The target is an ADF-H domain-containing protein from Digenea.

Target sequence: MEVRDHKLQSGTKVQPEHDGRASGVKCHQSCIDAYNELKLRKNHRYILFHIRNNEEIQVLRKADRNATYEDFYQDLITAMDEGEGRYAVYDYEVPGKLPTLIFISWNPSPLSIKTKLIYAASKDAIRLKLIGIKHEVEANDIDEIAEEELRKKVE

Starting minibinder sequence: SRRAELRRQLRRAEREYAAAERRGDESDARFNFVMIYVYGGEVEEAVAAFEEYARGARESGESTAPVNIIRPYVEALSQ

The two are predicted to dock like this:
Amino acid sequence: MEVRDHKLQSGTKVQPEHDGRASGVKCHQSCIDAYNELKLRKNHRYILFHIRNNEEIQVLRKADRNATYEDFYQDLITAMDEGEGRYAVYDYEVPGKLPTLIFISWNPSPLSIKTKLIYAASKDAIRLKLIGIKHEVEANDIDEIAEEELRKKVE
Amino acid sequence: SRRAELRRQLRRAEREYAAAERRGDESDARFNFVMIYVYGGEVEEAVAAFEEYARGARESGESTAPVNIIRPYVEALSQ
């Protein structure tokens, strides 16, 4: 059975308190440190974060500058196959254009209702701490994480 | 209709609960019942299902994040 996000979020004039901070999931400091290193030193291409034990957002993987978007795409597919969501930061470069820091919230539709709600409600625990993000992408299906779709948002 | 869809969702959730119970992980299935009743606008059932879910989570030592997430929806429905 699928939870319809629009029904839960639409139709009320007052948003439930979990909409920004209510889940109680915390963001481990290493997430912020890893992001700031990527932003300032360009030491990695992308960072994956996950929620451990439904309690805390932690760094899962930091990918080298040689990593490609296809590597990132496959990491997100793997997460979906394991029944998990992800948060990510990707340092996206197009020749002839300025690099762009993209935050990706990967919350694939096939996940359990509980997992999907936890990722949706916990996003701000990390997102609000990442200064300098130029684009934020919320994706629920594999088509939405195709590089073509992401490039449209940064161009 | 909305009532017919609710009944279909409940029947499906009961099957999923039985399967989850065999695996020993019925917490997700109990969570699903709460959300079905919330979406269906069934106030008394949503409250009862939420209380059952929250009690089970406390007794098992599970994370409180799911309880924190759904409590406001149940409370809003009850107003």
């Amino acid at each position: 059975m699928e939870v319809r996000d629009h029904k839960l979020q639409s139709g009320t004039k007052v948003q439930p308190e979990h909409d920004g901070r209510a889940s109680g999931v915390k963001c481990h400091q290493s997430c912020i440190d890893a992001y700031n290193e990527l932003k300032l030193r360009k030491n990695h291409r992308y960072i994956l974060f996950h929620i451990r034990n439904n309690e805390e957002i932690q760094v899962l993987r930091k990918a080298d500058r040689n990593a490609t978007y296809e590597d990132f795409y496959q990491d997100l597919i793997t997460a979906m196959d394991e029944g998990e969501g992800r948060y990510a930061v990707y340092d996206y470069e197009v020749p002839g254009k300025l690099p762009t820091l993209i935050f990706i919230s990967w919350n694939p539709s096939p996940l359990s209702i509980k997992t999907k709600l936890i990722y949706a409600a916990s996003k701000d625990a990390i997102r609000l701490k990442l200064i300098g993000i130029k684009h934020e992408v919320e994706a629920n299906d594999i088509d939405e994480i195709a590089e073509e779709e992401l490039r449209k948002k940064v161009e | 209709s909305r009532r017919a869809e609710l009944r279909r969702q409940l029947r499906r959730a009961e099957r999923e609960y039985a399967a989850a119970e065999r695996r020993g992980d019925e917490s997700d299935a109990r969570f699903n019942f709460v959300m079905i009743y919330v979406y269906g606008g069934e106030v008394e059932e949503a409250v009862a299902a939420f209380e059952e879910y929250a009690r089970g989570a406390r007794e098992s030592g599970e994370s409180t994040a799911p309880v924190n997430i759904i409590r406001p929806y149940v409370e809003a429905l009850s107003q």

All structures and changes in binding described here are computational predictions, and none has been confirmed by measurement.

The first candidate carries Y73→Q in the binder's helix 4, and it ranks better than the starting design, becoming the running best. The tyrosine lies against target P16, whereas the glutamine has no lasting partner. The binder shifts, and its P66 picks up target I118. Removing the ring may let the helix settle more favorably, since the glutamine offers no direct explanation.

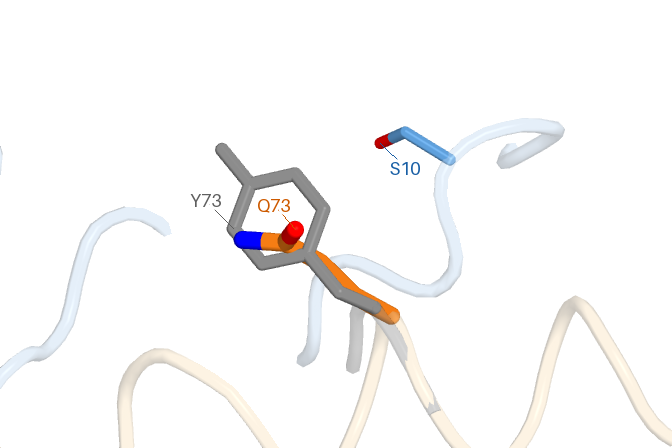
Y73→Q near target S10, with the old binder laid onto the new pose, the old side chain in gray, the new one in orange and the target in blue. Each close-up shows one of several predicted models, with close polar atoms joined by dashes; the text follows the consensus of the predictions, so the two can differ.

I70→F, in the same helix, ranks far worse than the running best. The isoleucine only grazes target L117, and with phenylalanine the binder can no longer be placed reliably. The ring may be too bulky here, but there is no dependable structure to check that against.

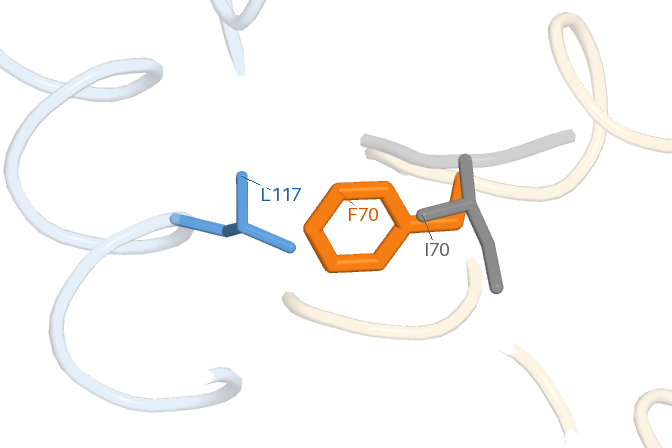
Binder mutation I70→F beside target L117.

With P72→Q, the candidate ranks worse. The proline makes no consistent contact, while the glutamine, in a shifted pose, rests against target R21 and hydrogen-bonds to the backbone of target A22. These additions apparently fail to make up for the shift or for losing proline's constraint on helix 4.

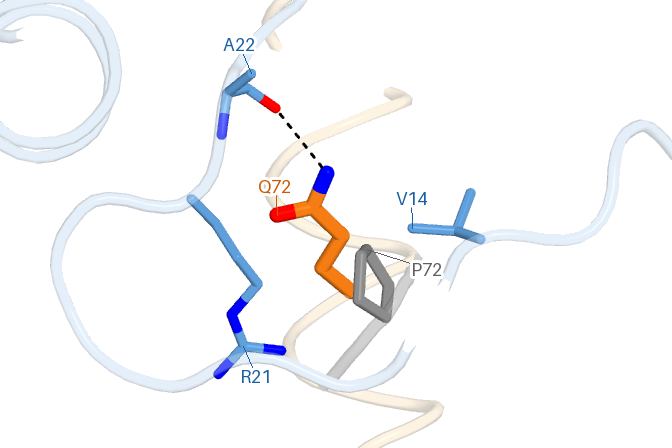
P72→Q with target V14, R21 and A22, the old binder overlaid on the new pose.

T64→Q, at the start of helix 4, leaves the ranking about the same and is not kept. The threonine just brushes target S23, and the glutamine holds no contact as the pose shifts. That light touch seems to matter little.

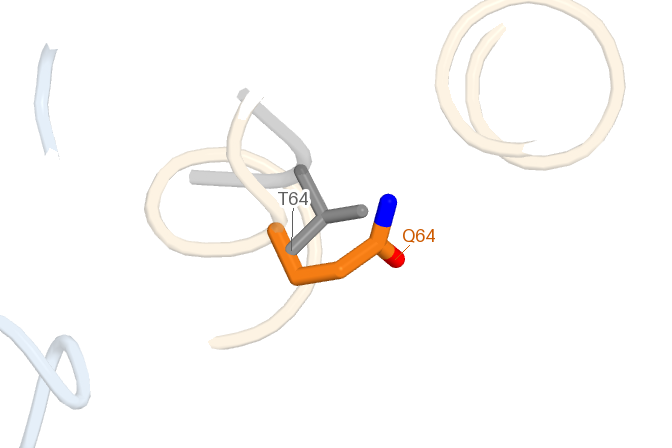
Binder mutation T64→Q, with no target residue near enough to draw.

Next door, A65→S ranks worse. The alanine's methyl group sits against target S23. Serine instead hydrogen-bonds to the backbone of target S23 and N54, and binder S63 gains contact with target E55. A hydroxyl must give up water to enter an interface, and the new bonds may not repay that cost.

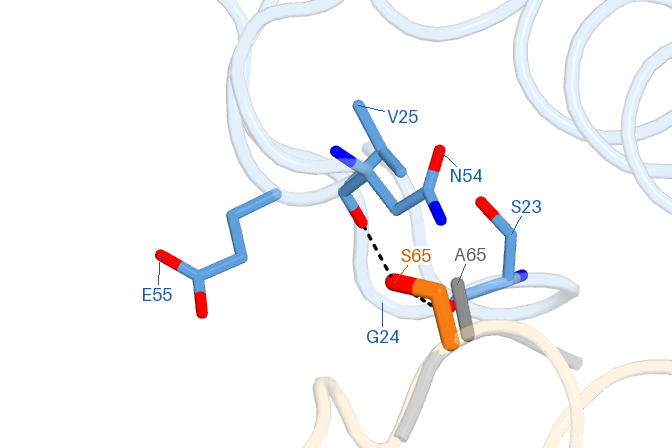
A65→S among target S23, G24, V25, N54 and E55.

In helix 2, D28→L ranks far worse. The aspartate forms a salt bridge with target K114, and the leucine variant yields no trustworthy pose. Leucine is similar in size but cannot pair with a charge, so the likely trouble is a greasy group where the lysine had a polar partner.

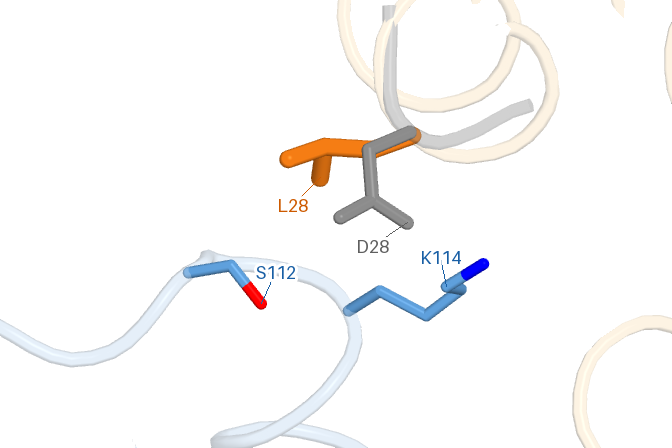
D28→L with target S112 and K114, the variant laid onto the earlier design's pose.

The next candidate combines I69→E and Q73→E, and it ranks worse. Binder I69 normally nestles among target S23, L117, I118 and A121. In the variant the binder adopts a different pose, with E69 against target K114 and E73 against target K114, L117 and I118. Putting a charge into a largely hydrophobic patch is a plausible cause, though the effects of the two mutations cannot be separated.

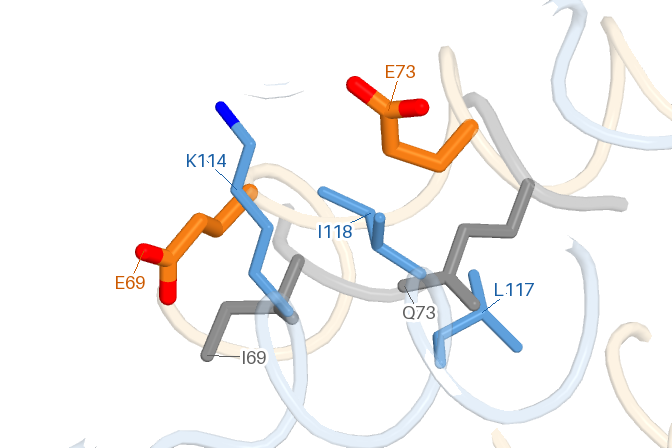
I69→E and Q73→E with target K114, L117 and I118, the old binder overlaid on the new pose.

P66→L ranks about level with the running best. Proline touches target K114 and I118, and leucine keeps both while reaching target L117. The pose shifts, and binder E62 forms a salt bridge with target K114. Either nonpolar side chain seems acceptable, but the extra contacts bring no clear benefit, and proline stays.

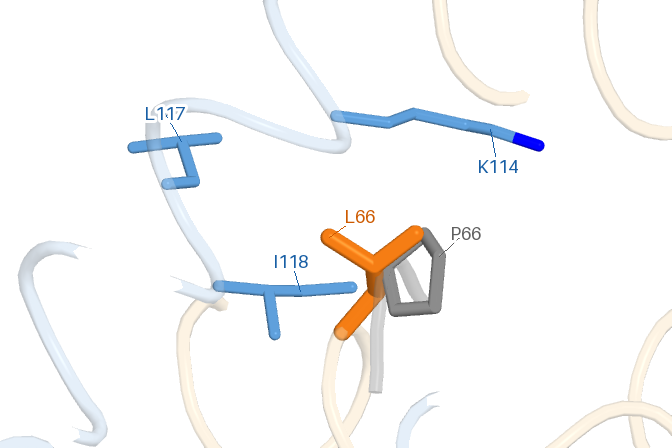
P66→L against target K114, L117 and I118.

Together, R11→P in helix 1 and F50→K in helix 3 rank better, and both are carried forward. Neither position holds a contact with the target before or after, but the pose shifts. Binder R12 now hydrogen-bonds to the backbone of target P110 and L111 and leans on target I113. Meanwhile, binder S27 loses its hydrogen bond to target K114, and binder F31 and P66 let go of target L117 and I118, respectively. The benefit looks indirect, perhaps from repositioning helix 1, and neither mutation can be credited alone.

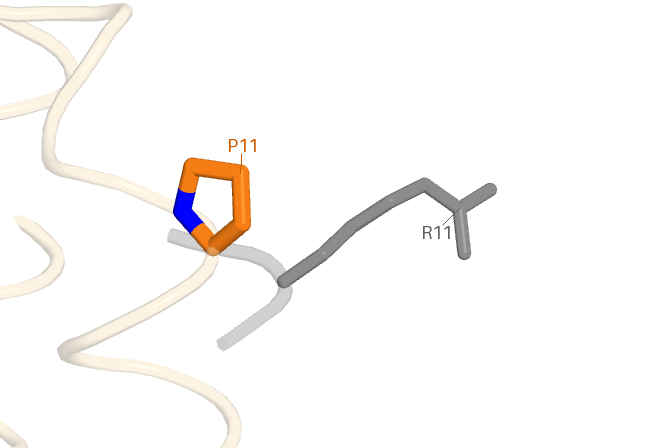
R11→P, with the old binder overlaid on the new pose and no target residue close enough to draw.

Against this new running best, N68→Y ranks far worse. The asparagine both touches target S23 and hydrogen-bonds to its backbone. Tyrosine lies against target S23 and G24 but loses the bond, which suggests that this loop is better served by a short amide than by a large ring.

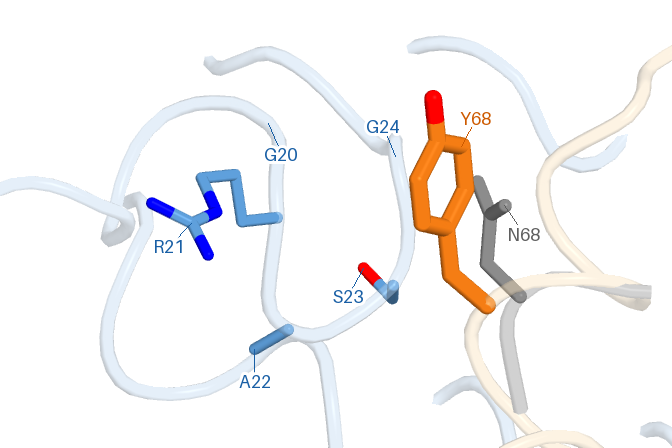
N68→Y alongside target G20, R21, A22, S23 and G24.

The candidate with I69→F also ranks far worse. Isoleucine here contacts target S23, L117 and I118. Phenylalanine keeps only L117 of that set and reaches target L8, A22 and A121, while the binder shifts and brings its Y39 onto target I113. Being hydrophobic is apparently not enough, and the ring probably cannot fit where the branched chain sits.

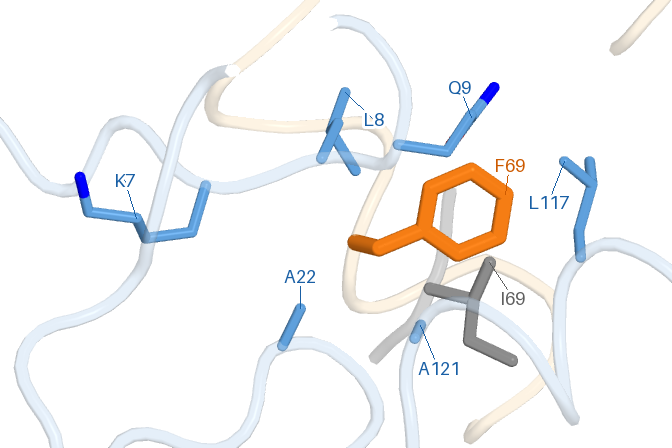
I69→F with target L8, A22, L117 and A121 among the residues drawn, the old binder overlaid on the new pose.

T64→M ranks better and joins the running best. Neither threonine nor methionine engages the target persistently, so the contacts do not explain the gain. Methionine generally suits a helix better than threonine, but so does glutamine, which made no clear difference here earlier.

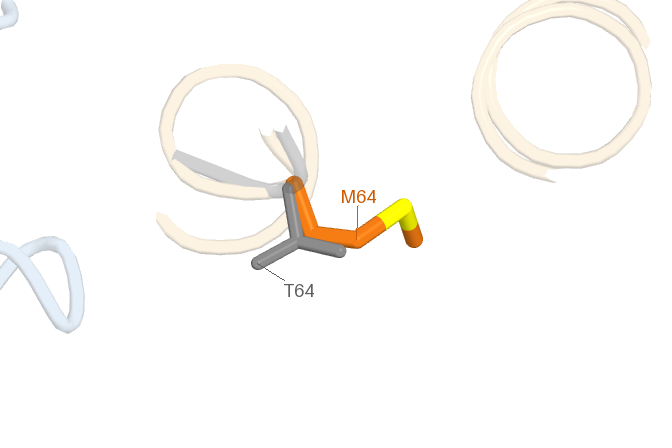
Binder mutation T64→M, with no target residue within drawing distance.

In helix 3, V43→A ranks better and is kept as well. Neither side chain has a stable contact with the target. The smaller residue might ease packing within the binder, though the interface offers no evidence for that.

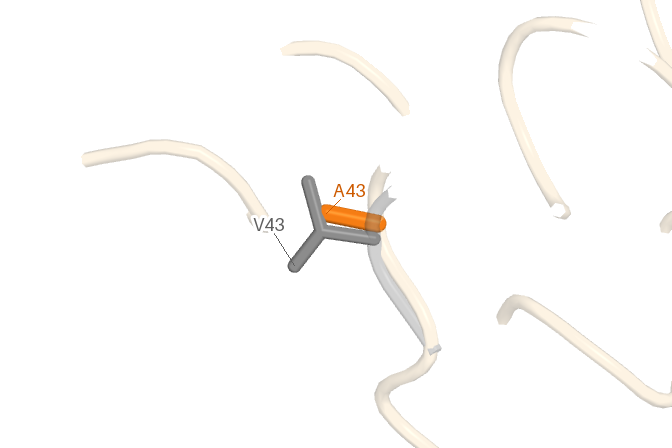
Binder mutation V43→A, with no target residue near enough to show.

E75→R makes little difference to the ranking and is left behind. Neither residue settles against the target, which may be why this spot on helix 4 tolerates a reversal of charge.

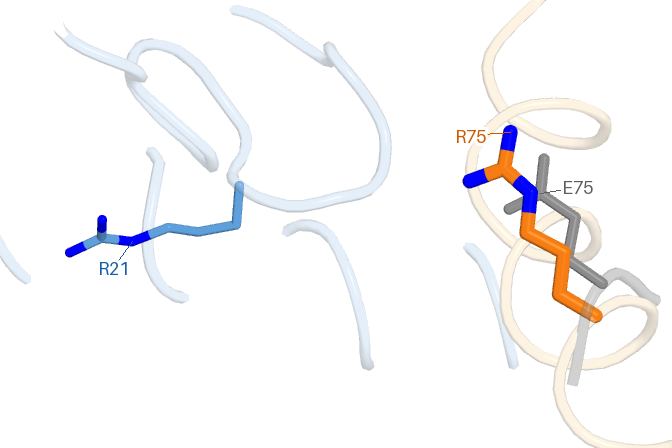
Binder mutation E75→R near target R21.

With I69→V the ranking is again about unchanged, so isoleucine remains. Valine keeps target S23, L117 and I118 and gives up A121, while binder M35 and A65 gain contact with target I113 and N54, respectively. Set beside phenylalanine, this suggests that the patch accepts a slightly smaller branched side chain much more readily than a larger aromatic one.

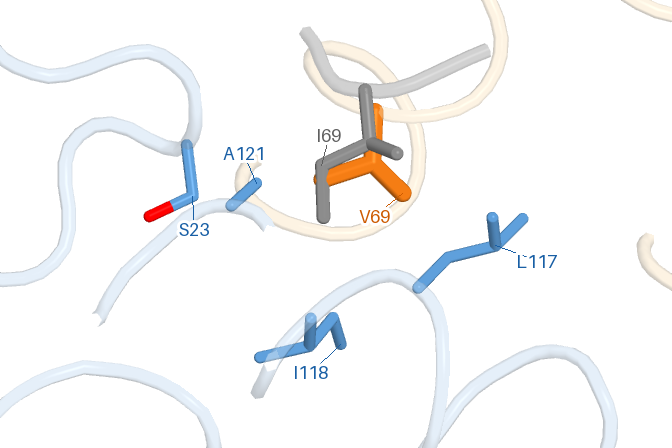
I69→V among target S23, L117, I118 and A121, the old binder overlaid on the new pose.

F31→Y, in helix 2, ranks far worse. Phenylalanine lies across target I113 and K114, while tyrosine retains only K114. The sole chemical difference is a hydroxyl, which may be hard to accommodate in this nonpolar contact and so draw the ring away from target I113.

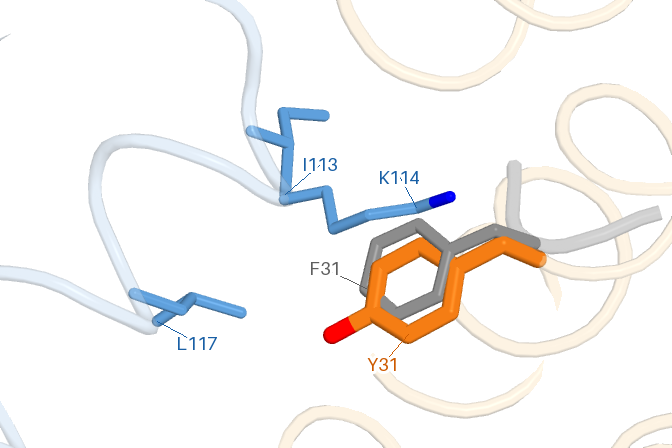
F31→Y beside target I113, K114 and L117.

R12→V ranks about the same as the running best and is not adopted. The arginine hydrogen-bonds to the backbone of target S109, P110 and L111 and touches target I113, but it also sits near the positive charge of target K116. Valine keeps just the I113 contact, and binder M35 gains target L117. Relief from repulsion and the added packing may offset the lost bonds.

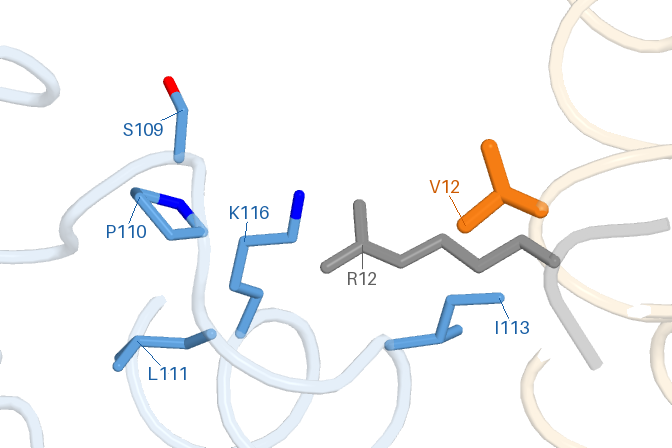
R12→V with target S109, P110, L111, I113 and K116.

The A65→W candidate ranks far worse. Where alanine tucks against target S23, tryptophan reaches target N54, K114 and I118, and the pose shifts. Binder M35 gains target I113 and L117, and binder Y39 also meets I113. However, binder S63 loses both its packing and its hydrogen bond with target N54, and binder N68 loses its bond to the backbone of target S23. The large ring seems to pry its neighbors off these loops.

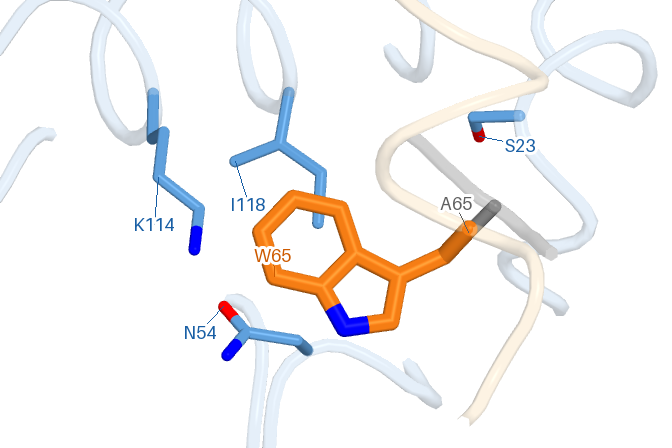
A65→W with target S23, N54, K114 and I118, the old binder overlaid on the new pose.

E16→M, in helix 1, ranks roughly level and is not kept. The glutamate contacts target S112 and I113 and hydrogen-bonds to the I113 backbone, whereas methionine only touches I113. Binder R12 moves away from target I113 and K116. At target K114, the salt bridge from binder D28 disappears while a hydrogen bond from binder S27 returns. These exchanges may balance, which suggests that the salt bridge can lapse when the lysine has another polar partner.

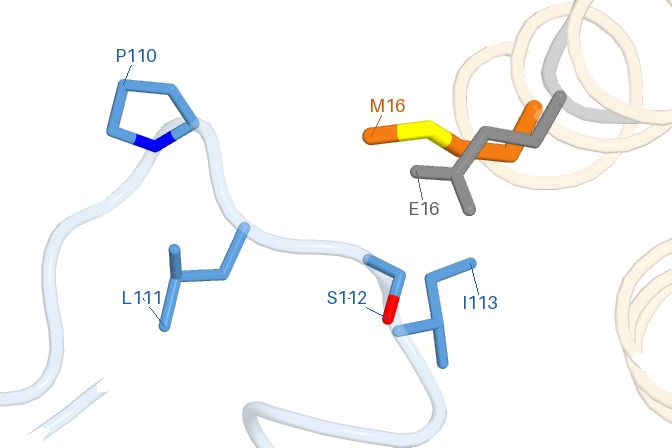
E16→M near target P110, L111, S112 and I113.

The best design overall carries R11→P, V43→A, F50→K, T64→M and Y73→Q. It ranks far better than the start, and its interface is predicted with confidence.

Final sequence: SRRAELRRQLPRAEREYAAAERRGDESDARFNFVMIYVYGGEAEEAVAAKEEYARGARESGESMAPVNIIRPQVEALSQ

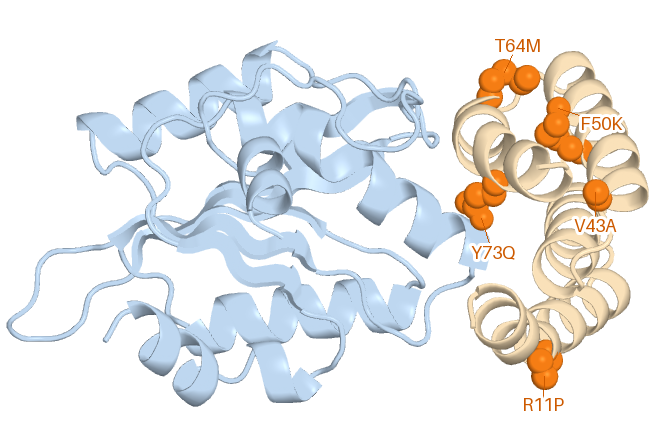
The whole final complex, with the target in pale blue, the binder in pale orange and the side chains that differ from the start as orange spheres.

The predictions favor a binder that covers the target's helical face at I113, K114, L117, I118 and A121 with closely fitted nonpolar groups. On the binder, that means isoleucine or valine at 69, phenylalanine at 31, and proline or leucine at 66. Around these, they favor binder D28 opposite target K114, a small alanine at 65, and binder S63 and N68 bonded to the backbone of target N54 and S23, respectively. Binder R12 and E16 extend the interface around target I113, although valine at 12 or methionine at 16 does about as well.

The predictions argue against aromatic rings at binder positions 65, 68, 69 and 70, an added hydroxyl at 31 or 65, leucine at 28, glutamine at 72, and paired glutamates at 69 and 73. Extra contacts alone are a poor guide to predicted binding, and none of the retained mutations makes a steady contact with the target. The favored designs preserve the fitted side chains at the center of the interface and vary the positions around and behind them.